# Designing a minibinder for a Marivivens lysozyme inhibitor domain

A surface built from β-strands poses a mixed chemical problem. Its backbone offers hydrogen bonds, while its side chains place greasy leucine, valine and methionine beside histidines and negatively charged aspartates. A binder has to accommodate them all at once.

Our target is a C-type lysozyme inhibitor domain-containing protein from Marivivens, and the binder is a 65-residue miniprotein. Every structure and binding outcome here is a computer prediction, with nothing measured.

Target sequence: MRIAAALLALLPATGQAAGLSHSIYICDREIKLDVVYVQSDGPDQAIVMAEGHIAMLSAVPSSEGKRYRNSPVASDYVWWVKDREAMLGWYDAATGNEAVVYQSCNRVSTE

Starting binder: QSKEELKEGIKYLEKILKDVENGVASAFVFPPKDGKKYSPKENNKRGIKILKKLIKKFKKELKKQ

The predicted pose of the binder on its target:
């Protein structure tokens, strides 16, 4: 038996663990959000389609769940995800406040 | 990740690209390293460039399996 075969099962740690997935969330007032998650060489990314915008957000450190946002010096969306739950916020750089856009988003199960 | 998941992701990226190119949606992209503020039109161009690069990258991944 070759140890190399077991290492192939672990190849996601090689830096070639690129991934692309599309998830659908149903949010407040039955609003549908499409989100594309991108995994590549840099920080994970989330592309969130909301309010007629395409928000291209990068993962940032988070104590709980996964948080995606852009620069703290510019206003932009914030996407927070834990398990099947998510929230879309808006960071206002002028005030430093984060407003809720969709408080309760739940991922649609495809299985 | 499965081949079908990758195909679906690429298909959706292509839809997003069309929406931005056709003016149906506008892009908020990660901030530039220089800290400059870009106009909405400039950010759309940046978004299109990023989307095209991602689509190319993942189509290449799809060819591998």
């Amino acid at each position: 038996m070759r140890i190399a075969a077991a290492l192939l099962a672990l190849l996601p740690a090689t830096g070639q663990a690129a991934g692309l997935s599309h998830s659908i969330y149903i949010c407040d007032r039955e609003i549908k959000l499409d989100v594309v998650y991108v995994q590549s060489d840099g920080p994970d990314q989330a592309i969130v389609m909301a309010e007629g915008h395409i928000a291209m957000l990068s993962a940032v450190p988070s104590s709980e769940g996964k948080r995606y946002r852009n620069s703290p010096v510019a206003s932009d969306y914030v996407w927070w995800v834990k398990d099947r739950e998510a929230m879309l916020g808006w960071y206002d750089a002028a005030t430093g406040n984060e407003a809720v856009v969709y408080q309760s988003c739940n991922r649609v199960s495809t299985e | 990740q499965s081949k079908e998941e990758l195909k679906e992701g690429i298909k959706y990226l292509e839809k997003i690209l069309k929406d931005v190119e056709n003016g149906v949606a506008s892009a908020f992209v990660f901030p530039p390293k220089d800290g400059k503020k870009y106009s909405p039109k400039e950010n759309n161009k940046r978004g299109i460039k990023i989307l095209k690069k991602l689509i190319k990258k993942f189509k290449k991944e799809l060819k591998k399996q």

The binder meets the target with two helices and a strand, which hydrogen-bonds to the backbone of the target's Gly52, Ile54 and Met56. Each candidate is made from the incumbent, the best design so far, and compared with it. Mutations are always in the binder, and the residues they touch belong to the target.

## Glu5→Lys/Lys15→Ile/Phe28→Leu

In the first helix, Glu5 grazes Leu20 and Lys15 has no lasting partner. Phe28, on the strand, lies against His53, Asp76, Tyr77 and Trp90.

Computed binding is essentially unchanged, so the starting design stays. Leu28 keeps His53, Tyr77 and the backbone bonds, while the other two positions remain peripheral. The aromatic ring may be dispensable.

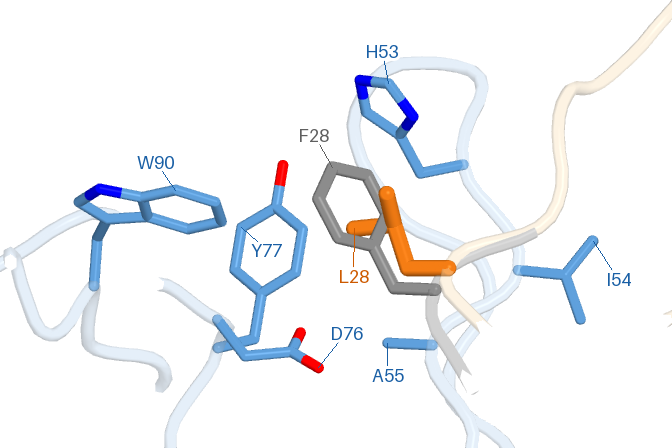
Phe28→Leu near the target's His53, Tyr77 and Trp90, with the old side chain gray, the new one orange and target residues blue. Throughout, dashed lines are the polar contacts of just the one model drawn; a bond that most other predictions lack is treated as absent in the text.

## Tyr12→Glu/Phe28→Tyr/Phe58→Tyr

Tyr12, in the first helix, covers His22, Asp34, Val36 and Met49 and hydrogen-bonds to Asp34. Phe28 occupies the His53 patch, and Phe58, in the second helix, rests on Ala18, Gly19, Leu20 and Val38.

This candidate comes out far behind in the prediction. Glu12 loses Met49 and brings negative charge near Asp34, a plausible source of repulsion. Tyr28 also loses His53 and Asp76, and Tyr58's new hydrogen bonds to the Gly19 and Gln39 backbone do not rescue the combination.

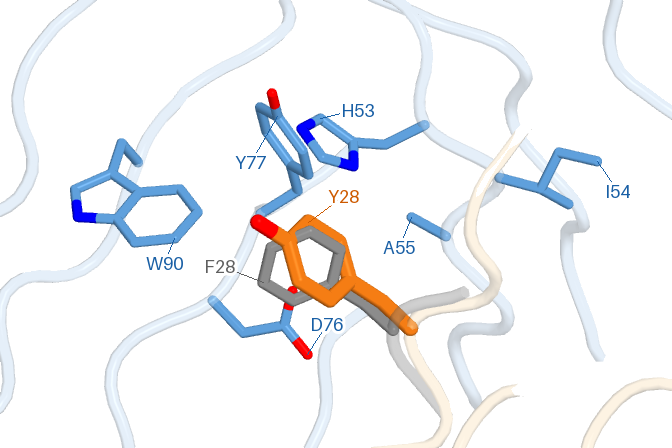
Phe28→Tyr beside the target's His53, Asp76, Tyr77 and Trp90.

## Leu13→Phe/Val24→Tyr/Phe28→Ile

Leu13 sits in the first helix against Leu20 and Val36, loop residue Val24 brushes Gly52, and Phe28 holds the His53 patch.

Computed binding goes down sharply, and the binder finds no reliable placement. A larger ring at 13 could crowd the interface, but any of the mutations might contribute.

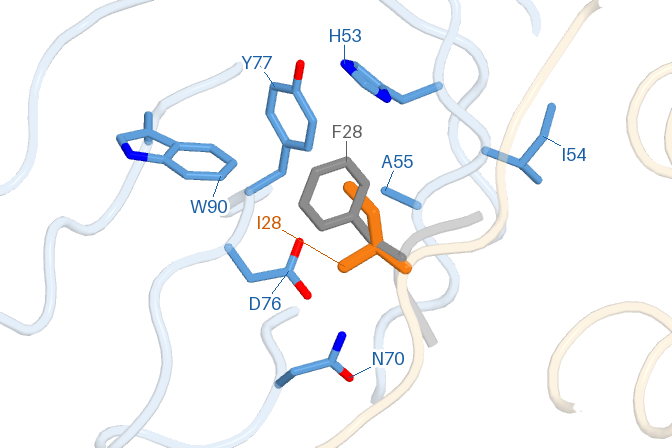
Phe28→Ile laid onto the incumbent's pose, near the target's His53, Ala55 and Tyr77.

## Pro31→Ile

Pro31, in the loop after the strand, touches Asn70 and Ser71.

The prediction is about level, and the incumbent remains. Ile31 makes no persistent contact, while the binder's Lys37 picks up the target's Ala74, perhaps compensating.

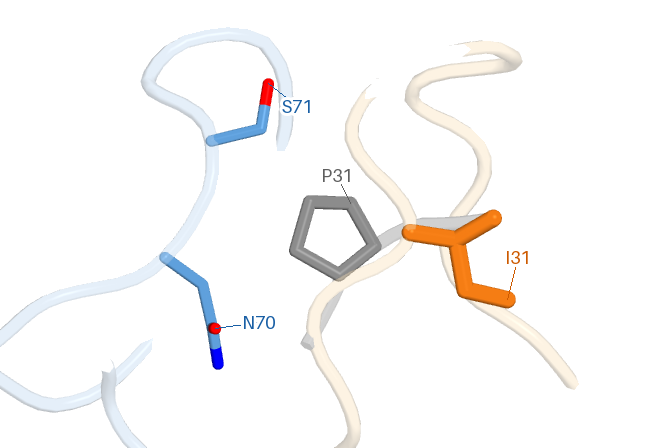
Pro31→Ile next to the target's Asn70 and Ser71.

## Phe58→Val

Phe58 spans Ala18, Gly19, Leu20 and Val38.

With valine, computed binding goes down. Val58 reaches only Leu20, and the binder's Glu8 loses its hydrogen bond to His22. Valine is probably too short to cover this largely nonpolar patch.

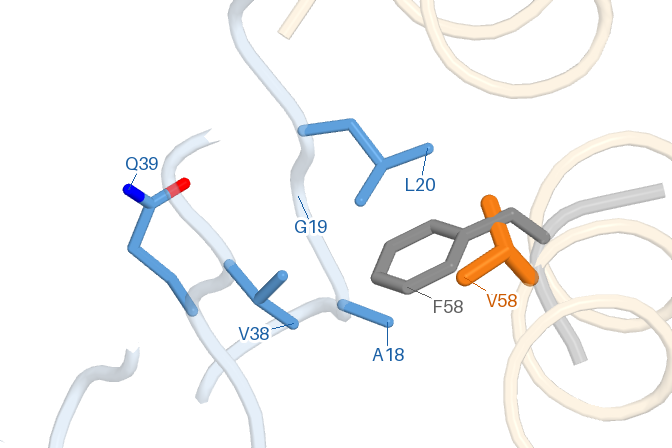
Phe58→Val over the target's Ala18, Gly19, Leu20 and Val38.

## Ile16→Val/Ser26→Asp/Phe30→Tyr

From the first helix, Ile16 contacts Met49 and Ile54. Strand residue Ser26 hydrogen-bonds to His53 and to the backbone of Gly52 and Ile54, while loop residue Phe30 skims Asn70 and its surroundings.

The prediction puts this trio well behind. Val16 keeps its partners and Tyr30 settles on Asn70, which the binder's Pro31 loses. Asp26 retains only the backbone bonds. Aspartate generally suits strands poorly, though its share of the loss is unknown.

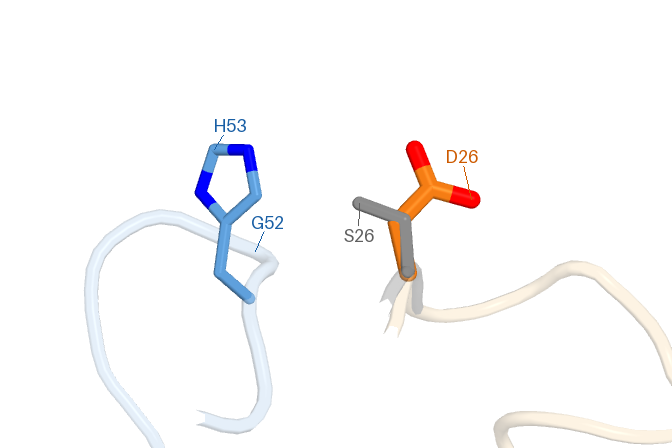
Ser26→Asp beside the target's Gly52 and His53.

## Pro31→Val

The proline against Asn70 and Ser71 now becomes valine.

Computed binding hardly moves, leaving the incumbent in place. Val31 has no stable partner, and the binder's Phe30 gains Ala74. As with isoleucine, the proline's contacts seem replaceable.

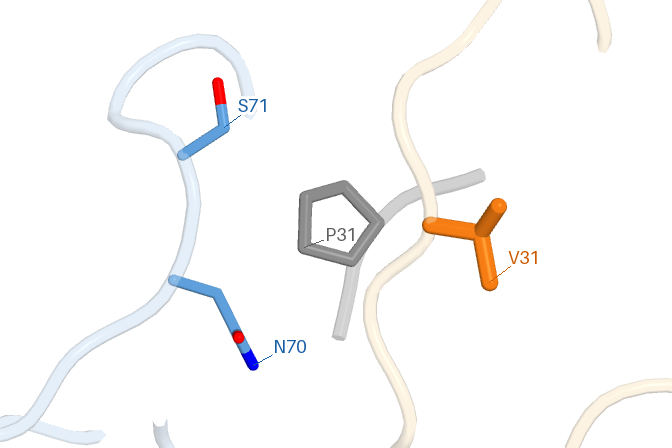
Pro31→Val near the target's Asn70 and Ser71.

## Phe28→Glu

An acid replaces the ring that contacts His53, Asp76, Tyr77 and Trp90.

It comes out behind in the prediction. The backbone bonds survive, but the side-chain packing disappears and Glu28 lies close to Asp76. Lost hydrophobic cover and charge repulsion probably both count.

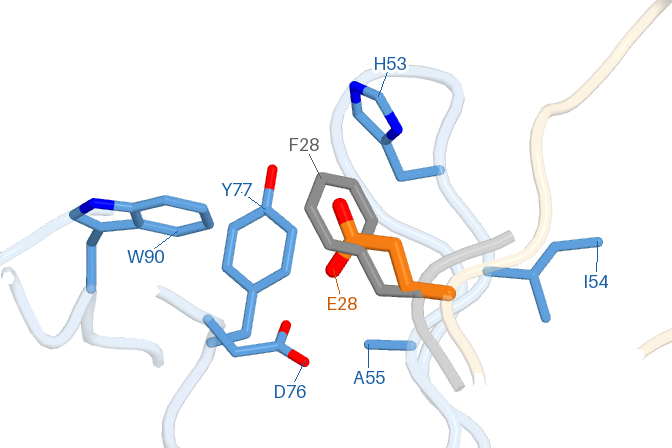
Phe28→Glu facing the target's His53, Asp76, Tyr77 and Trp90.

## Tyr12→Met

Tyr12 lies across His22, Asp34, Val36 and Met49, with a hydrogen bond to Asp34.

Computed binding goes up, making this the new incumbent. Met12 touches the same residues without that bond, and the binder's Glu8 now nestles against His22. A flexible nonpolar chain may fit here better than a rigid ring.

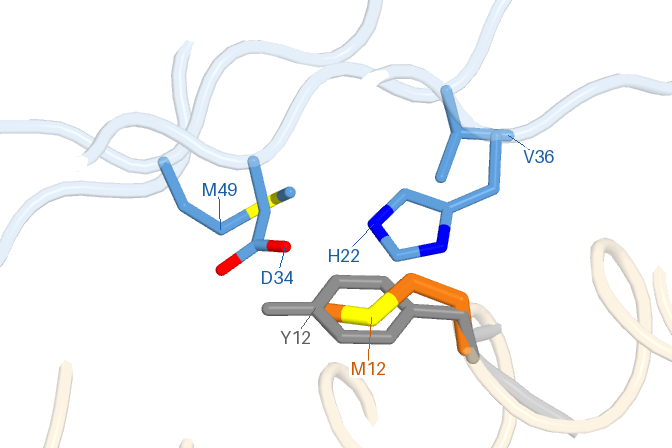
Tyr12→Met among the target's His22, Asp34, Val36 and Met49.

## Met12→His

Histidine takes the place of Met12 against His22, Asp34, Val36 and Met49.

The candidate falls behind in the prediction. His12 has the same partners, so these alone cannot explain the drop, but the binder's Glu8 no longer packs against His22. A stiff, polar ring may conform less well to Val36 and Met49.

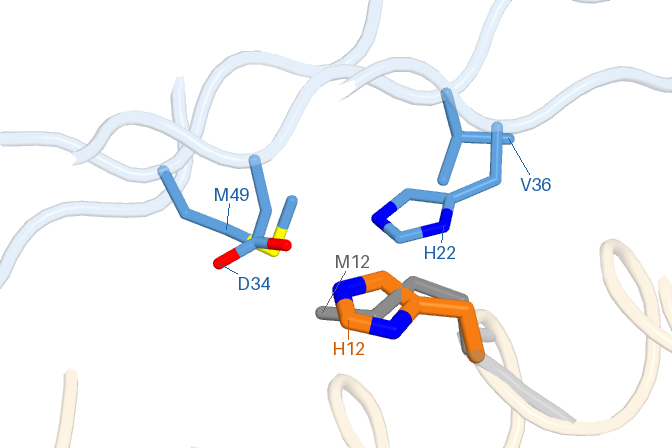
Met12→His with the target's His22, Asp34, Val36 and Met49.

## Glu5→Gln/Leu13→Phe/Ala27→Val

Glu5 only grazes Leu20, and strand residue Ala27 just reaches Ile54. Leu13 is seated on Leu20 and Val36.

Computed binding goes down steeply, with no dependable docking arrangement. Both candidates carrying Phe13 have ended this way, which suggests limited room, although neither isolates that mutation.

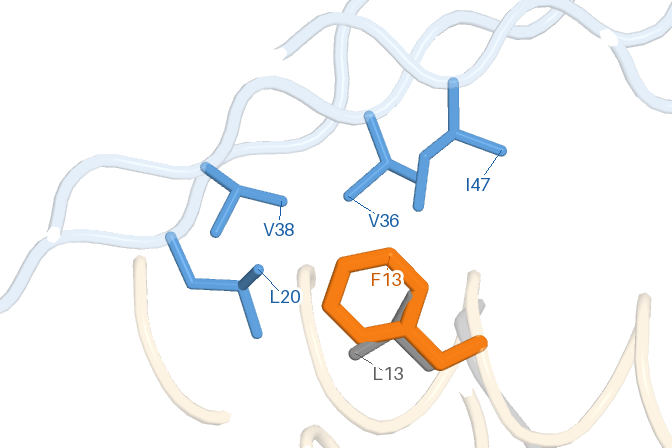
Leu13→Phe laid onto the incumbent's pose, near the target's Leu20, Val36, Val38 and Ile47.

## Ile16→Leu/Ala25→Pro/Leu51→Lys

Ile16 contacts Met49 and Ile54, Ala25 meets Ile54 just before the strand, and Leu51 reaches Met56 from the second helix.

Together they land far behind in the prediction, and the binder's position becomes uncertain. Proline could distort the entry to the strand, or lysine could put charge into nonpolar packing. The effects cannot be separated.

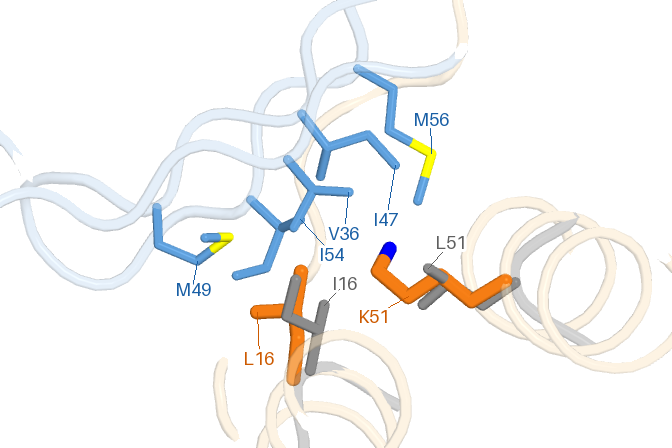
Ile16→Leu and Leu51→Lys laid onto the incumbent's pose, near the target's Met49, Ile54 and Met56.

## Met12→Leu/Phe28→Tyr/Lys33→Gly

Met12 covers His22, Asp34, Val36 and Met49, and Phe28 covers His53, Asp76, Tyr77 and Trp90. Loop residue Lys33 has no regular partner.

The result is a large fall in computed binding. Leu12 keeps only His22 and Val36, Tyr28 packs against just His53 and Trp90, and Gly33 brushes Ser71. The binder's Leu13 also loses Val36. Thinner packing along both helix and strand is a likely cause.

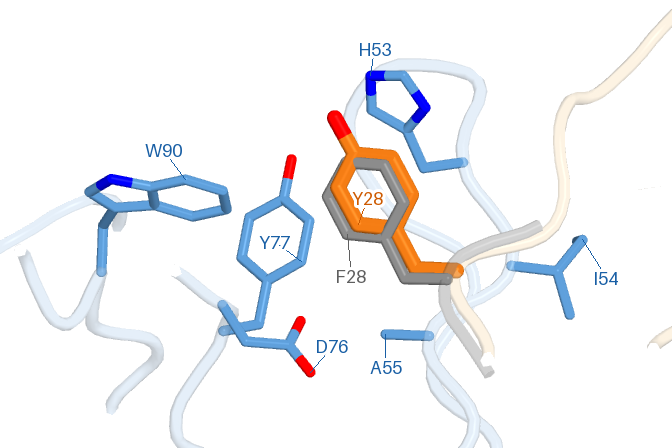
Phe28→Tyr near the target's His53, Tyr77 and Trp90.

## Met12→Gln/Ala27→Met/Leu51→Ile

Met12 sits between His22, Asp34, Val36 and Met49, Ala27 lightly touches Ile54, and Leu51 leans on Met56.

The prediction is roughly a tie, so the incumbent holds. Gln12 gives up Met49, while Met27 packs against Ile54 and Met56. Binder residues Val29 and Ile51 no longer hold Met56, and Phe28 loses its backbone bond there. Gains and losses may cancel.

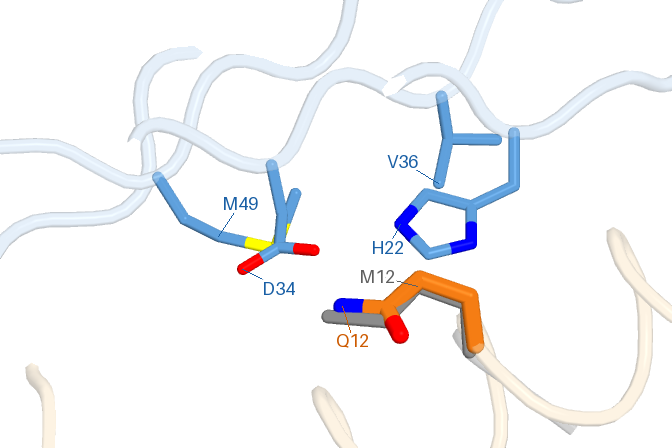
Met12→Gln beside the target's His22, Asp34, Val36 and Met49.

## Ile16→Met/Phe28→Ile/Phe30→Pro

Ile16 touches Met49 and Ile54, and Phe28 meets His53, Asp76, Tyr77 and Trp90. In this incumbent, Phe30 rests on Asn70.

The candidate comes out ahead in the prediction and takes over, keeping Met12. Met16 extends its reach to Val36 and Ile47. Ile28 contacts His53, Ala55 and Tyr77 with the backbone bonds intact, and Pro30 stays on Asn70. Broader hydrophobic cover and a β-branched residue suited to a strand could both help, but credit belongs to the set.

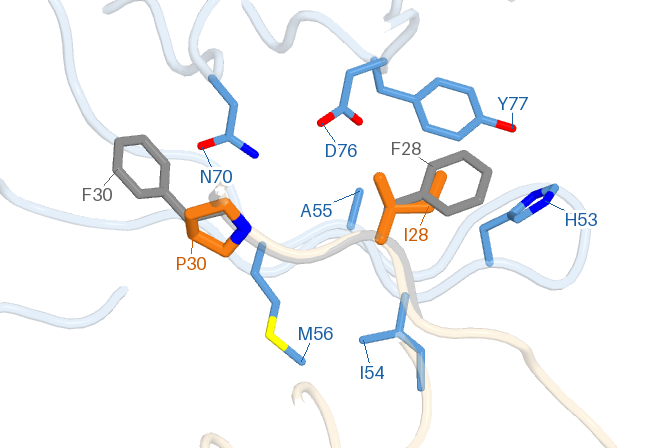
Phe28→Ile and Phe30→Pro near the target's His53, Ala55, Asn70 and Tyr77.

## Ile10→Met/Ala27→Ile/Ile28→Leu

Ile10, in the first helix, grazes Leu20, and Ala27 skims Ile54 and Met56. Ile28 lies on His53, Ala55 and Tyr77.

Computed binding goes down. Met10 and Ile27 now pack against those partners, and Leu28 trades Ala55 for Asp76. However, the binder's Val29 and Leu51 lose Met56, and its Pro31 loses Asn70. Bulk at 27 may displace existing contacts, as it also appeared to with methionine.

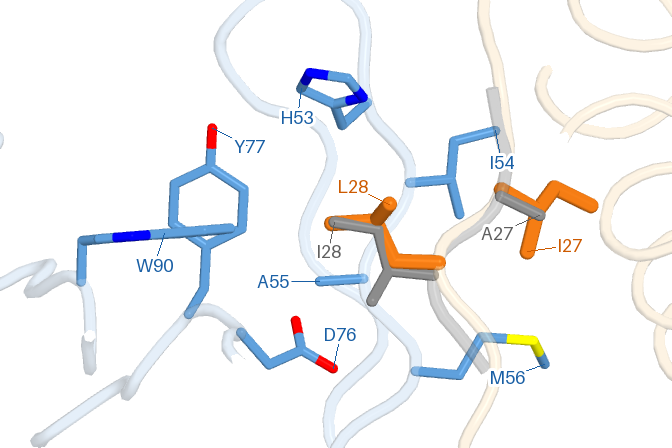
Ile28→Leu and Ala27→Ile along the target's His53, Ile54, Ala55 and Met56.

## Gln1→Leu/Leu6→Phe/Ile10→Val

N-terminal Gln1 touches Gly19 and Leu20 and hydrogen-bonds to the Leu20 backbone. In the first helix, Leu6 contacts Leu20 and Ile10 brushes it.

This set finishes behind in the prediction. Leu1 keeps only Gly19, Phe6 adds Gly19, and Val10 remains marginal. The binder's Leu54 also loses Val38. Giving up that packing and the hydrogen bond may outweigh what the ring adds.

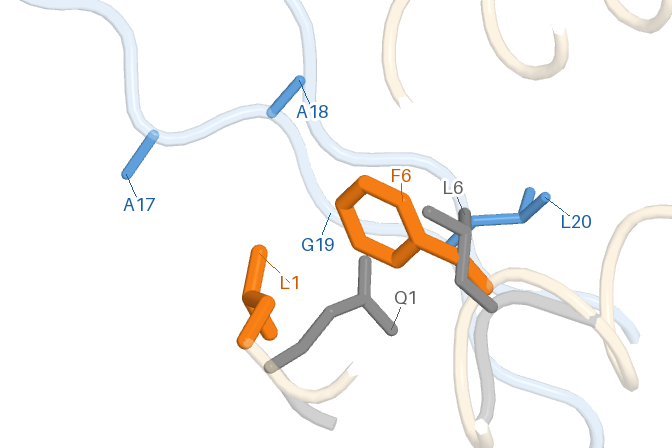
Gln1→Leu and Leu6→Phe near the target's Ala18, Gly19 and Leu20.

## The final design

The best design carries Tyr12→Met/Ile16→Met/Phe28→Ile/Phe30→Pro. It comes out far ahead of the start in the prediction, with a confidently modelled interface.

Final binder: QSKEELKEGIKMLEKMLKDVENGVASAIVPPPKDGKKYSPKENNKRGIKILKKLIKKFKKELKKQ

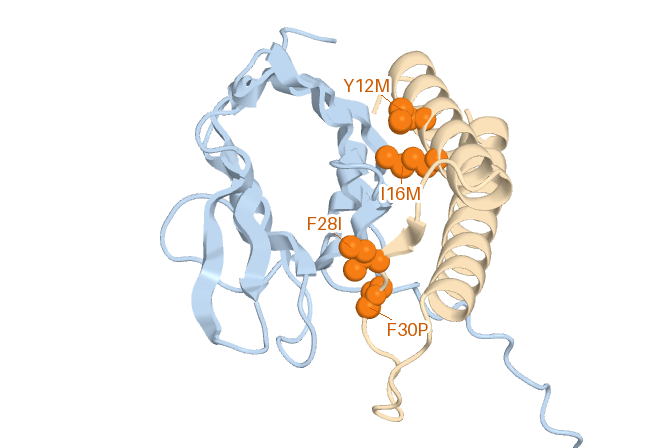
The whole final complex, with the target pale blue, the binder pale orange and the mutated side chains as orange spheres.

## What this target wants

The predictions favor flexible, nonpolar cover over the target's Val36, Ile47, Met49 and Ile54. Methionine at binder position 12 has direct support, and methionine at 16 is supported as part of a combination, with Leu13 retained alongside.

They also favor a strand paired to the target's backbone through binder positions 26 and 28, with a hydrophobic side chain such as isoleucine at 28 facing His53, Ala55 and Tyr77. Binder position 58 appears to need a large side chain like phenylalanine over Leu20 and Val38. The binder's Gln1 hydrogen bond and its Val29 and Leu51 contacts with Met56 look worth preserving, while position 31 is tolerant.

The predictions disfavor glutamate at binder position 28, histidine at 12 and valine at 58. Glutamate at 12, phenylalanine at 13 and tyrosine at 28 also warrant caution, though each was tried only alongside other mutations.